Changing a minibinder against SepF

The target is cell division protein SepF from the TACK group: MKASPLNELSDVDYVKEEVSTGNIVILKITPLARKSFDDTKKAIHELSEFVAGIDGDIARLGEERIVVAPSGVKIWREKAGRGSG

The starting binder is: SNEVKKAIAELFKEFFGPDEIPNGPGLVIPKGEKLSPKIEKELRKLAKKIRKLVEDYDAKGDDDDEEFEKVVKKIKKLNDEFKEFVKNQ

This is the structural model for those sequences.
Amino acid sequence: MKASPLNELSDVDYVKEEVSTGNIVILKITPLARKSFDDTKKAIHELSEFVAGIDGDIARLGEERIVVAPSGVKIWREKAGRGSG
Amino acid sequence: SNEVKKAIAELFKEFFGPDEIPNGPGLVIPKGEKLSPKIEKELRKLAKKIRKLVEDYDAKGDDDDEEFEKVVKKIKKLNDEFKEFVKNQ
């Protein structure tokens, strides 16, 4: 499990490599989001397609990060359990 | 920077759906794992700990890579403890 910043769209290639080796990457997307919202959407789209292709998973963590998980793992997602009628 | 965080929040809603808690942690579990009531109770307990770690970090207001690496180590430890718990069931 590693943390890494997303500074440029091309950093997605390094994230894919790390995840392909079986590492979970916690990716801070804020640096790229400050520069280009369109590139941030492209990056998340590419990572989503990548994890789908390897039967991995992807989810948010906090306000500024995503978790990208390799094949064989699932990210548990807590539902908002507040009392809606 | 509030504008950037708002934009990220909208992006997260688009890609991950509106039902996830914005500061809720991702706890990693092995695929195919069946969640008995006992395992689910332990998972929720650990998920609350991870959420608190991330919330406490975000509340500082300053993003510090060295401090976040400490959070990552704690999340990893909690995930490893969960894996051991499941293995012993």

All structures and binding changes here are a computational model's predictions, not measurements.

Problem: Binder F12, in helix 1, rests against target I29, R60 and I66, and A47, in helix 2, meets target W76. What do F12→W and A47→Q do?

Solution: They are predicted to impair binding. Q47 still meets W76, while W12 keeps the old partners and reaches target E63 and E64, hydrogen bonding to the E63 backbone. The contacts do not explain the decline.

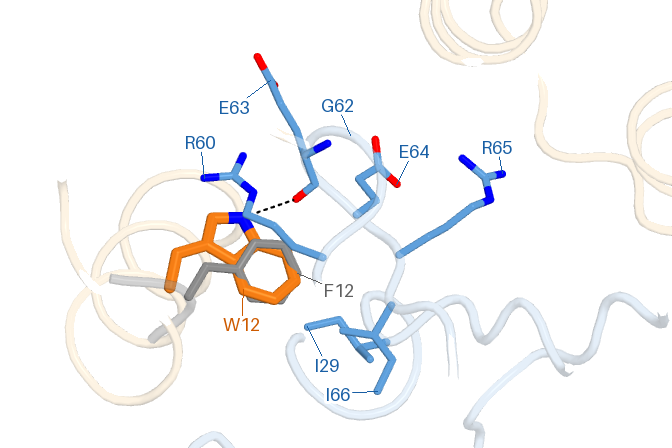
F12→W beside target I29, R60, E63 and I66, with the old side chain gray, the new one orange and the target blue. Only one of the repeated predictions is pictured each time, with dashes for its possible hydrogen bonds; the text counts only contacts that most of the models share.

Problem: Helix 1 residue F16 covers target I58, A59, R60 and I66. Binder loop residue K31 forms a salt bridge with target D55 and hydrogen bonds to nearby backbone. How do F16→Y and K31→V fare?

Solution: The variant scores below the parent sequence. Y16 retains only A59, and uncharged V31 touches only target K74. Either loss could contribute.

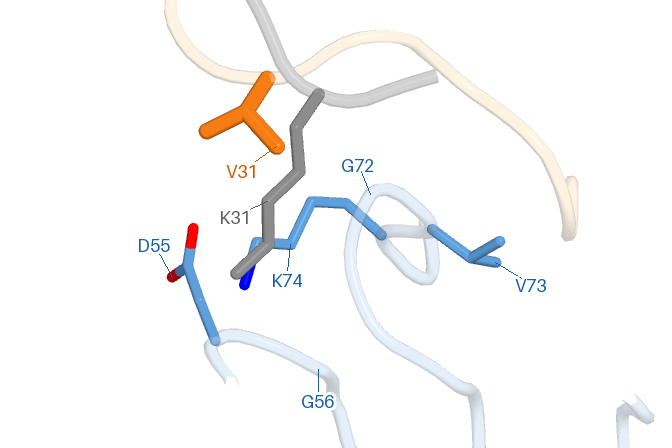
K31→V with target D55, G56, G72 and K74.

Problem: I8, in helix 1, nestles against target I29, T30 and A33. The binder's own I29, in its strand, pairs with the backbone of target K74. What follows from I8→F and I29→A?

Solution: Predicted binding is reduced. F8 leaves its patch for target E64, perhaps because the ring fits poorly there, and A29 loses the backbone pairing.

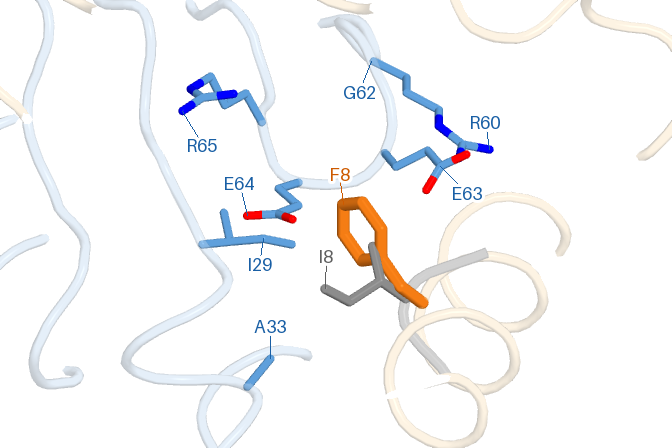
I8→F near target I29, A33 and E64.

Problem: This round makes F16→M, on the target's I58 to R60 stretch, and I29→E, opposite target K74. What happens?

Solution: Binding is less likely, by the model. M16 keeps only A59, E29 merely grazes target G72, and binder L27 loses its backbone hydrogen bond to target W76. Less hydrophobic cover and a looser strand may both matter.

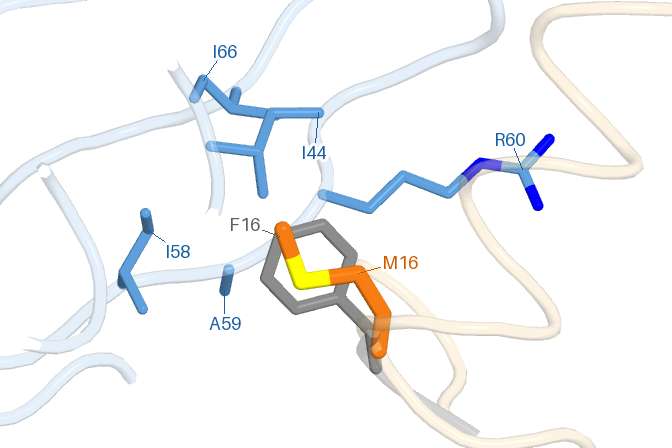
F16→M with target I58, A59, R60 and I66.

Problem: Binder I29 and K31 lie along target G72 to K74, with K31 also reaching D55. What is the effect of I29→Q and K31→N?

Solution: Predicted binding is about the same, so the parent sequence stays. Q29 only brushes the target and N31 has no lasting contact. The contacts do not explain this tolerance, but the D55 salt bridge appears dispensable here.

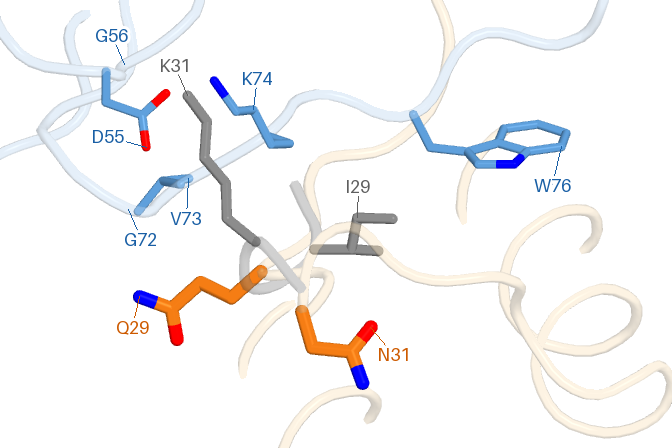
K31→N and I29→Q near target D55, G72 and K74.

Problem: In helix 1, F15 leans on target K41, I44 and H45, next to F16 on target I58 and I66. How do F15→M and F16→Y compare?

Solution: They score level with the parent sequence, which is retained. M15 holds I44 and H45, suggesting that a flexible hydrophobic chain can serve. Y16 makes only faint contact, so tyrosine here need not bring a net penalty.

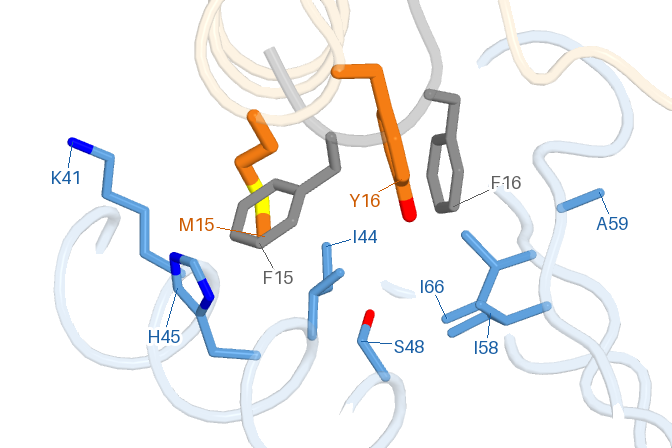
F16→Y and F15→M with target I44, H45, S48 and I58.

Problem: Helix 1 residue L11 sits among target F37, T40, K41 and I44, and helix 2 residue R51 forms a salt bridge with target E78. What do L11→R and R51→H bring?

Solution: Predicted binding is essentially unchanged, and neither is kept. R11 still touches F37 but puts positive charge near K41, while H51 hydrogen bonds to E78. A new backbone bond from binder G24 to target R60 may offset the losses.

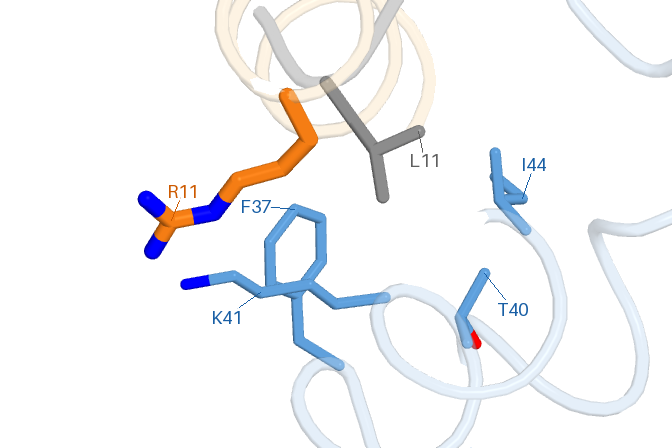
L11→R among target F37, T40, K41 and I44.

Problem: A7, in helix 1, touches target F37, and L43, in helix 2, lies against target W76. What comes of A7→G and L43→A?

Solution: The pair is predicted to improve binding and enters the parent sequence. G7 scarcely reaches F37. A43 still meets W76, which gains side-chain contact with binder L27 and a hydrogen bond from binder E40. The smaller residue may let the tryptophan settle in, though neither mutation is tried alone.

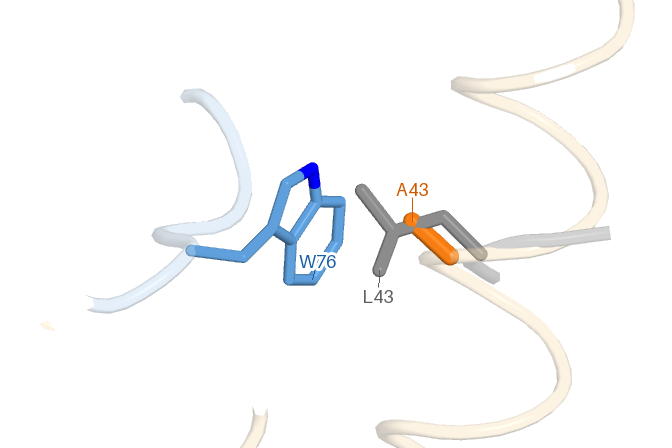
L43→A beside target W76.

Problem: Binder loop residue L27 now holds target W76 through both backbone and side chain, while K76, in binder helix 3, just skims target M1. How do L27→Q and K76→R fare?

Solution: Predicted binding is reduced. R76 stays marginal, but Q27 loses W76, and binder V28 and K31 shed contacts too. A polar residue at 27 probably makes a poorer partner for the tryptophan ring.

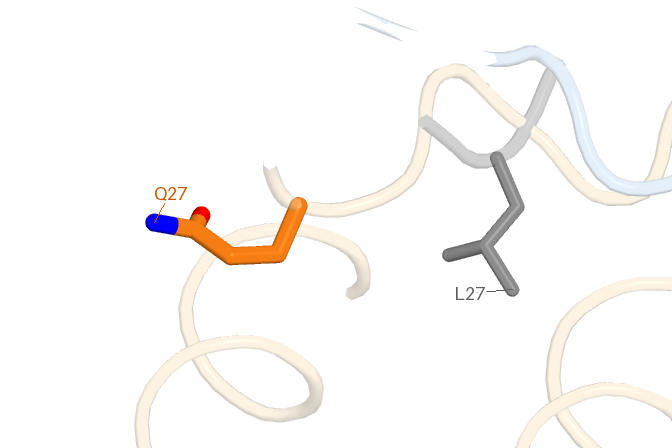
L27→Q, with the old binder laid onto the new pose and no target residue close enough to draw.

Problem: Binder F16 spans target I58 to R60 and I66, and A43 adjoins target W76. What do F16→V and A43→M do?

Solution: This variant scores below the parent sequence. V16 has no stable contact, probably being too short. M43 touches W76, but binder E40 loses its hydrogen bond there, consistent with crowding.

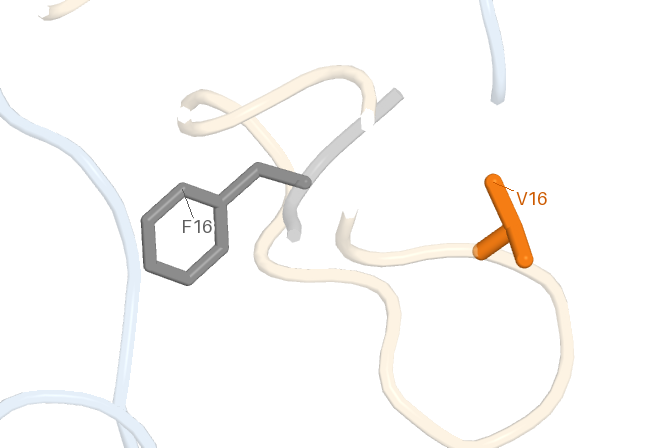
F16→V, with the old binder overlaid on the new pose and no target residue near enough to show.

Problem: Binder loop residue P25 touches target W76, and F68, in helix 3, contacts target A3, I26 and R65. What follows from P25→R and F68→W?

Solution: Predicted binding is improved, and both join the parent sequence. R25 lies along target A59 and R60, despite nearby positive R77, while W68 keeps only R65. Binder D19 gains a salt bridge to R60 and binder I29 reaches W76. A rearranged loop may help, but the two mutations cannot be judged separately.

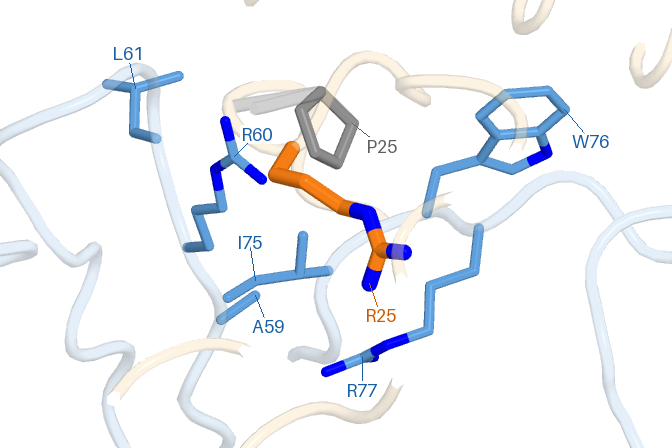
P25→R with target A59, R60, W76 and R77.

Problem: In the same binder loop, I21 now has no persistent contact and G24 hardly reaches target W76. What about I21→E and G24→N?

Solution: Predicted binding holds steady, as does the parent sequence. E21 approaches the like charge of target E78, and N24 makes no lasting contact. Both positions seem peripheral.

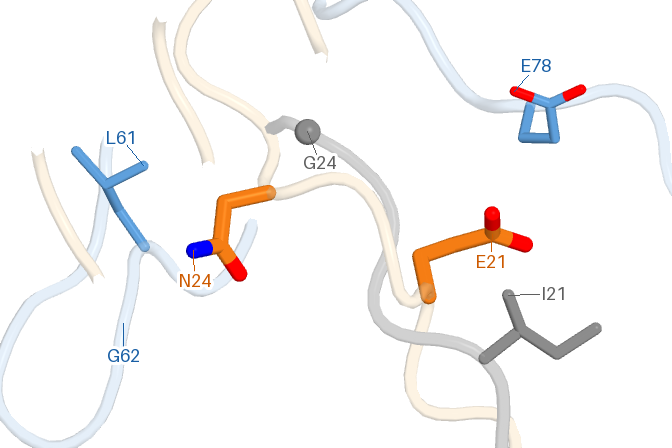
I21→E and G24→N near target L61, G62 and E78.

Problem: In helix 1, V4 meets target A33 and R34, and I8 meets target I29, T30 and A33. What happens with V4→L and I8→W?

Solution: The mutations are predicted to impair binding. Both keep their partners, but salt bridges from binder K5 to target E64 and binder D19 to target R60 disappear. The added bulk may nudge the helix.

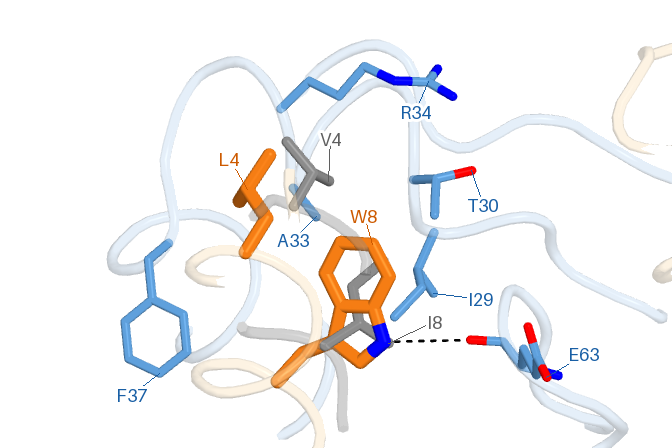
I8→W and V4→L against target I29, T30, A33 and R34.

Problem: V28, in the binder strand, contacts target I24 and V73, whereas L53, in helix 2, has no regular target partner. How do V28→L and L53→A fare?

Solution: They score about even with the parent sequence and are not adopted. L28 keeps I24 and trades V73 for I75, and A53 remains out of contact. The hydrophobic patch seems to accept either valine or leucine.

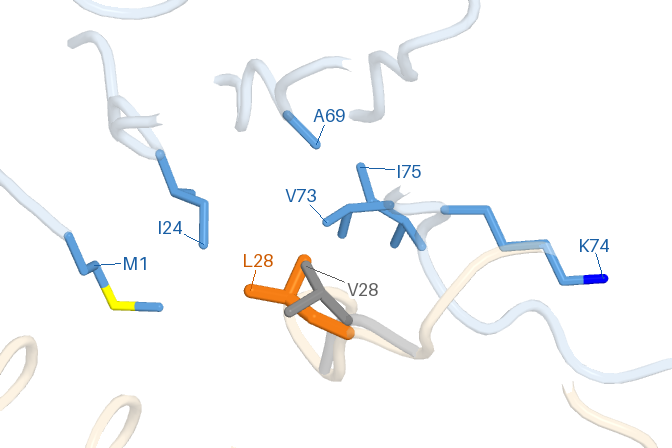
V28→L with target I24, V73 and I75.

Problem: Binder F12 sits among target I29, R60, E63 and I66, and binder L27 holds target W76. What do F12→R and L27→F do?

Solution: The variant scores far below the parent sequence. F27 preserves the W76 contacts. R12 forms a salt bridge with E63 but loses both isoleucines and lies near positive R60, while binder I8 loses target I29 and A33. Charge in this hydrophobic site is the likelier cause.

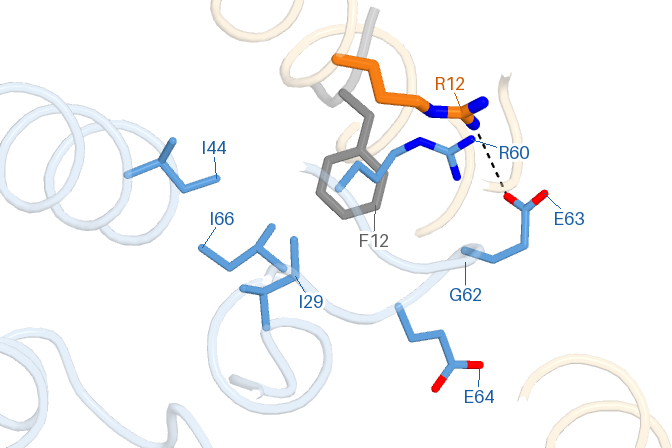
F12→R among target I29, R60, E63 and I66.

Problem: K5, in helix 1, forms salt bridges with target E63 and E64, and binder K31 pairs with target D55. What results from K5→R and K31→M?

Solution: Binding is much less likely, by the model. R5 keeps only E64, M31 loses its hold, and binder L27 loses its backbone bond to target W76. Similar losses at 27 and 31 are tolerated in round 5, on an earlier parent sequence, so they do not fully explain this drop.

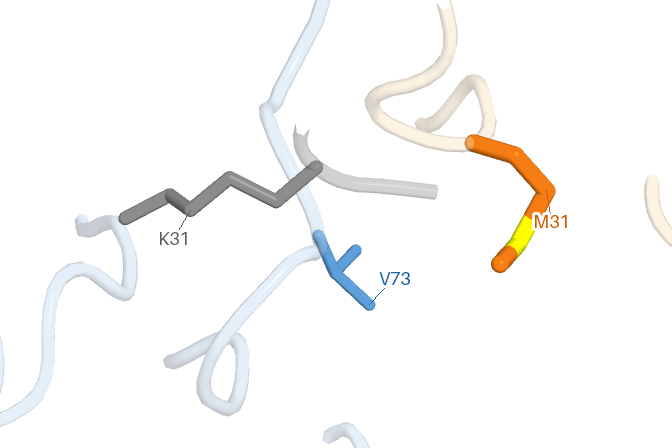
K31→M near target V73, with the old binder laid onto the new pose.

Problem: Binder L11 contacts target F37, T40, K41 and I44, and V54, in helix 2, touches target L61. How do L11→N and V54→P fare?

Solution: Predicted binding is reduced. N11 keeps only K41, lacking the long chain with which leucine or arginine reaches F37. P54 meets target L61 and R65, but proline cannot donate a backbone hydrogen bond and may distort the helix.

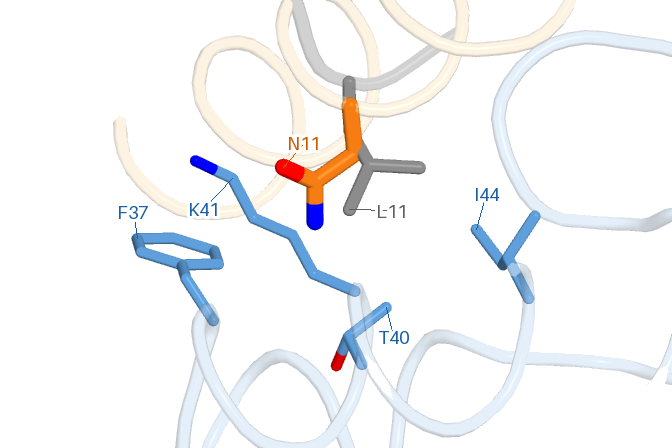
L11→N with target F37, T40, K41 and I44.

The best design comes from round 11, carries A7→G, L43→A, P25→R and F68→W, and scores above the start with a confidently predicted interface: SNEVKKGIAELFKEFFGPDEIPNGRGLVIPKGEKLSPKIEKEARKLAKKIRKLVEDYDAKGDDDDEEWEKVVKKIKKLNDEFKEFVKNQ

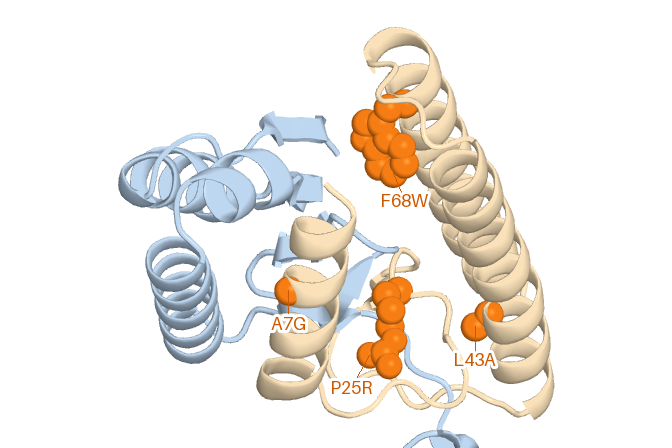
The final complex, with the target pale blue, the binder pale orange and side chains that differ from the start as orange spheres.

Because every round pairs mutations, advice on single positions is inference. The predictions favor a hydrophobic face on binder helix 1: modest sizes at 4 and 8 against target A33, a long chain at 11 against target F37, phenylalanine at 12 between target I29 and I66, phenylalanine or methionine at 15, and phenylalanine at 16 over target I58. Binder K5 and D19 add complementary charges for target E63, E64 and R60.

They also favor enclosing target W76, with hydrophobic binder residues at 27 and 29, a hydrogen bond from E40 and a small residue at 43. Backbone pairing with target K74 and W76 and a salt bridge from binder K31 to target D55 persist in the best design, although one variant does without them. Binder R25 and W68 are favored as a pair. The predictions argue most against arginine at 12 and the combination of K5→R with K31→M, and also against rings at 8, a polar residue at 27, short side chains at 11 or 16, and proline within helix 2.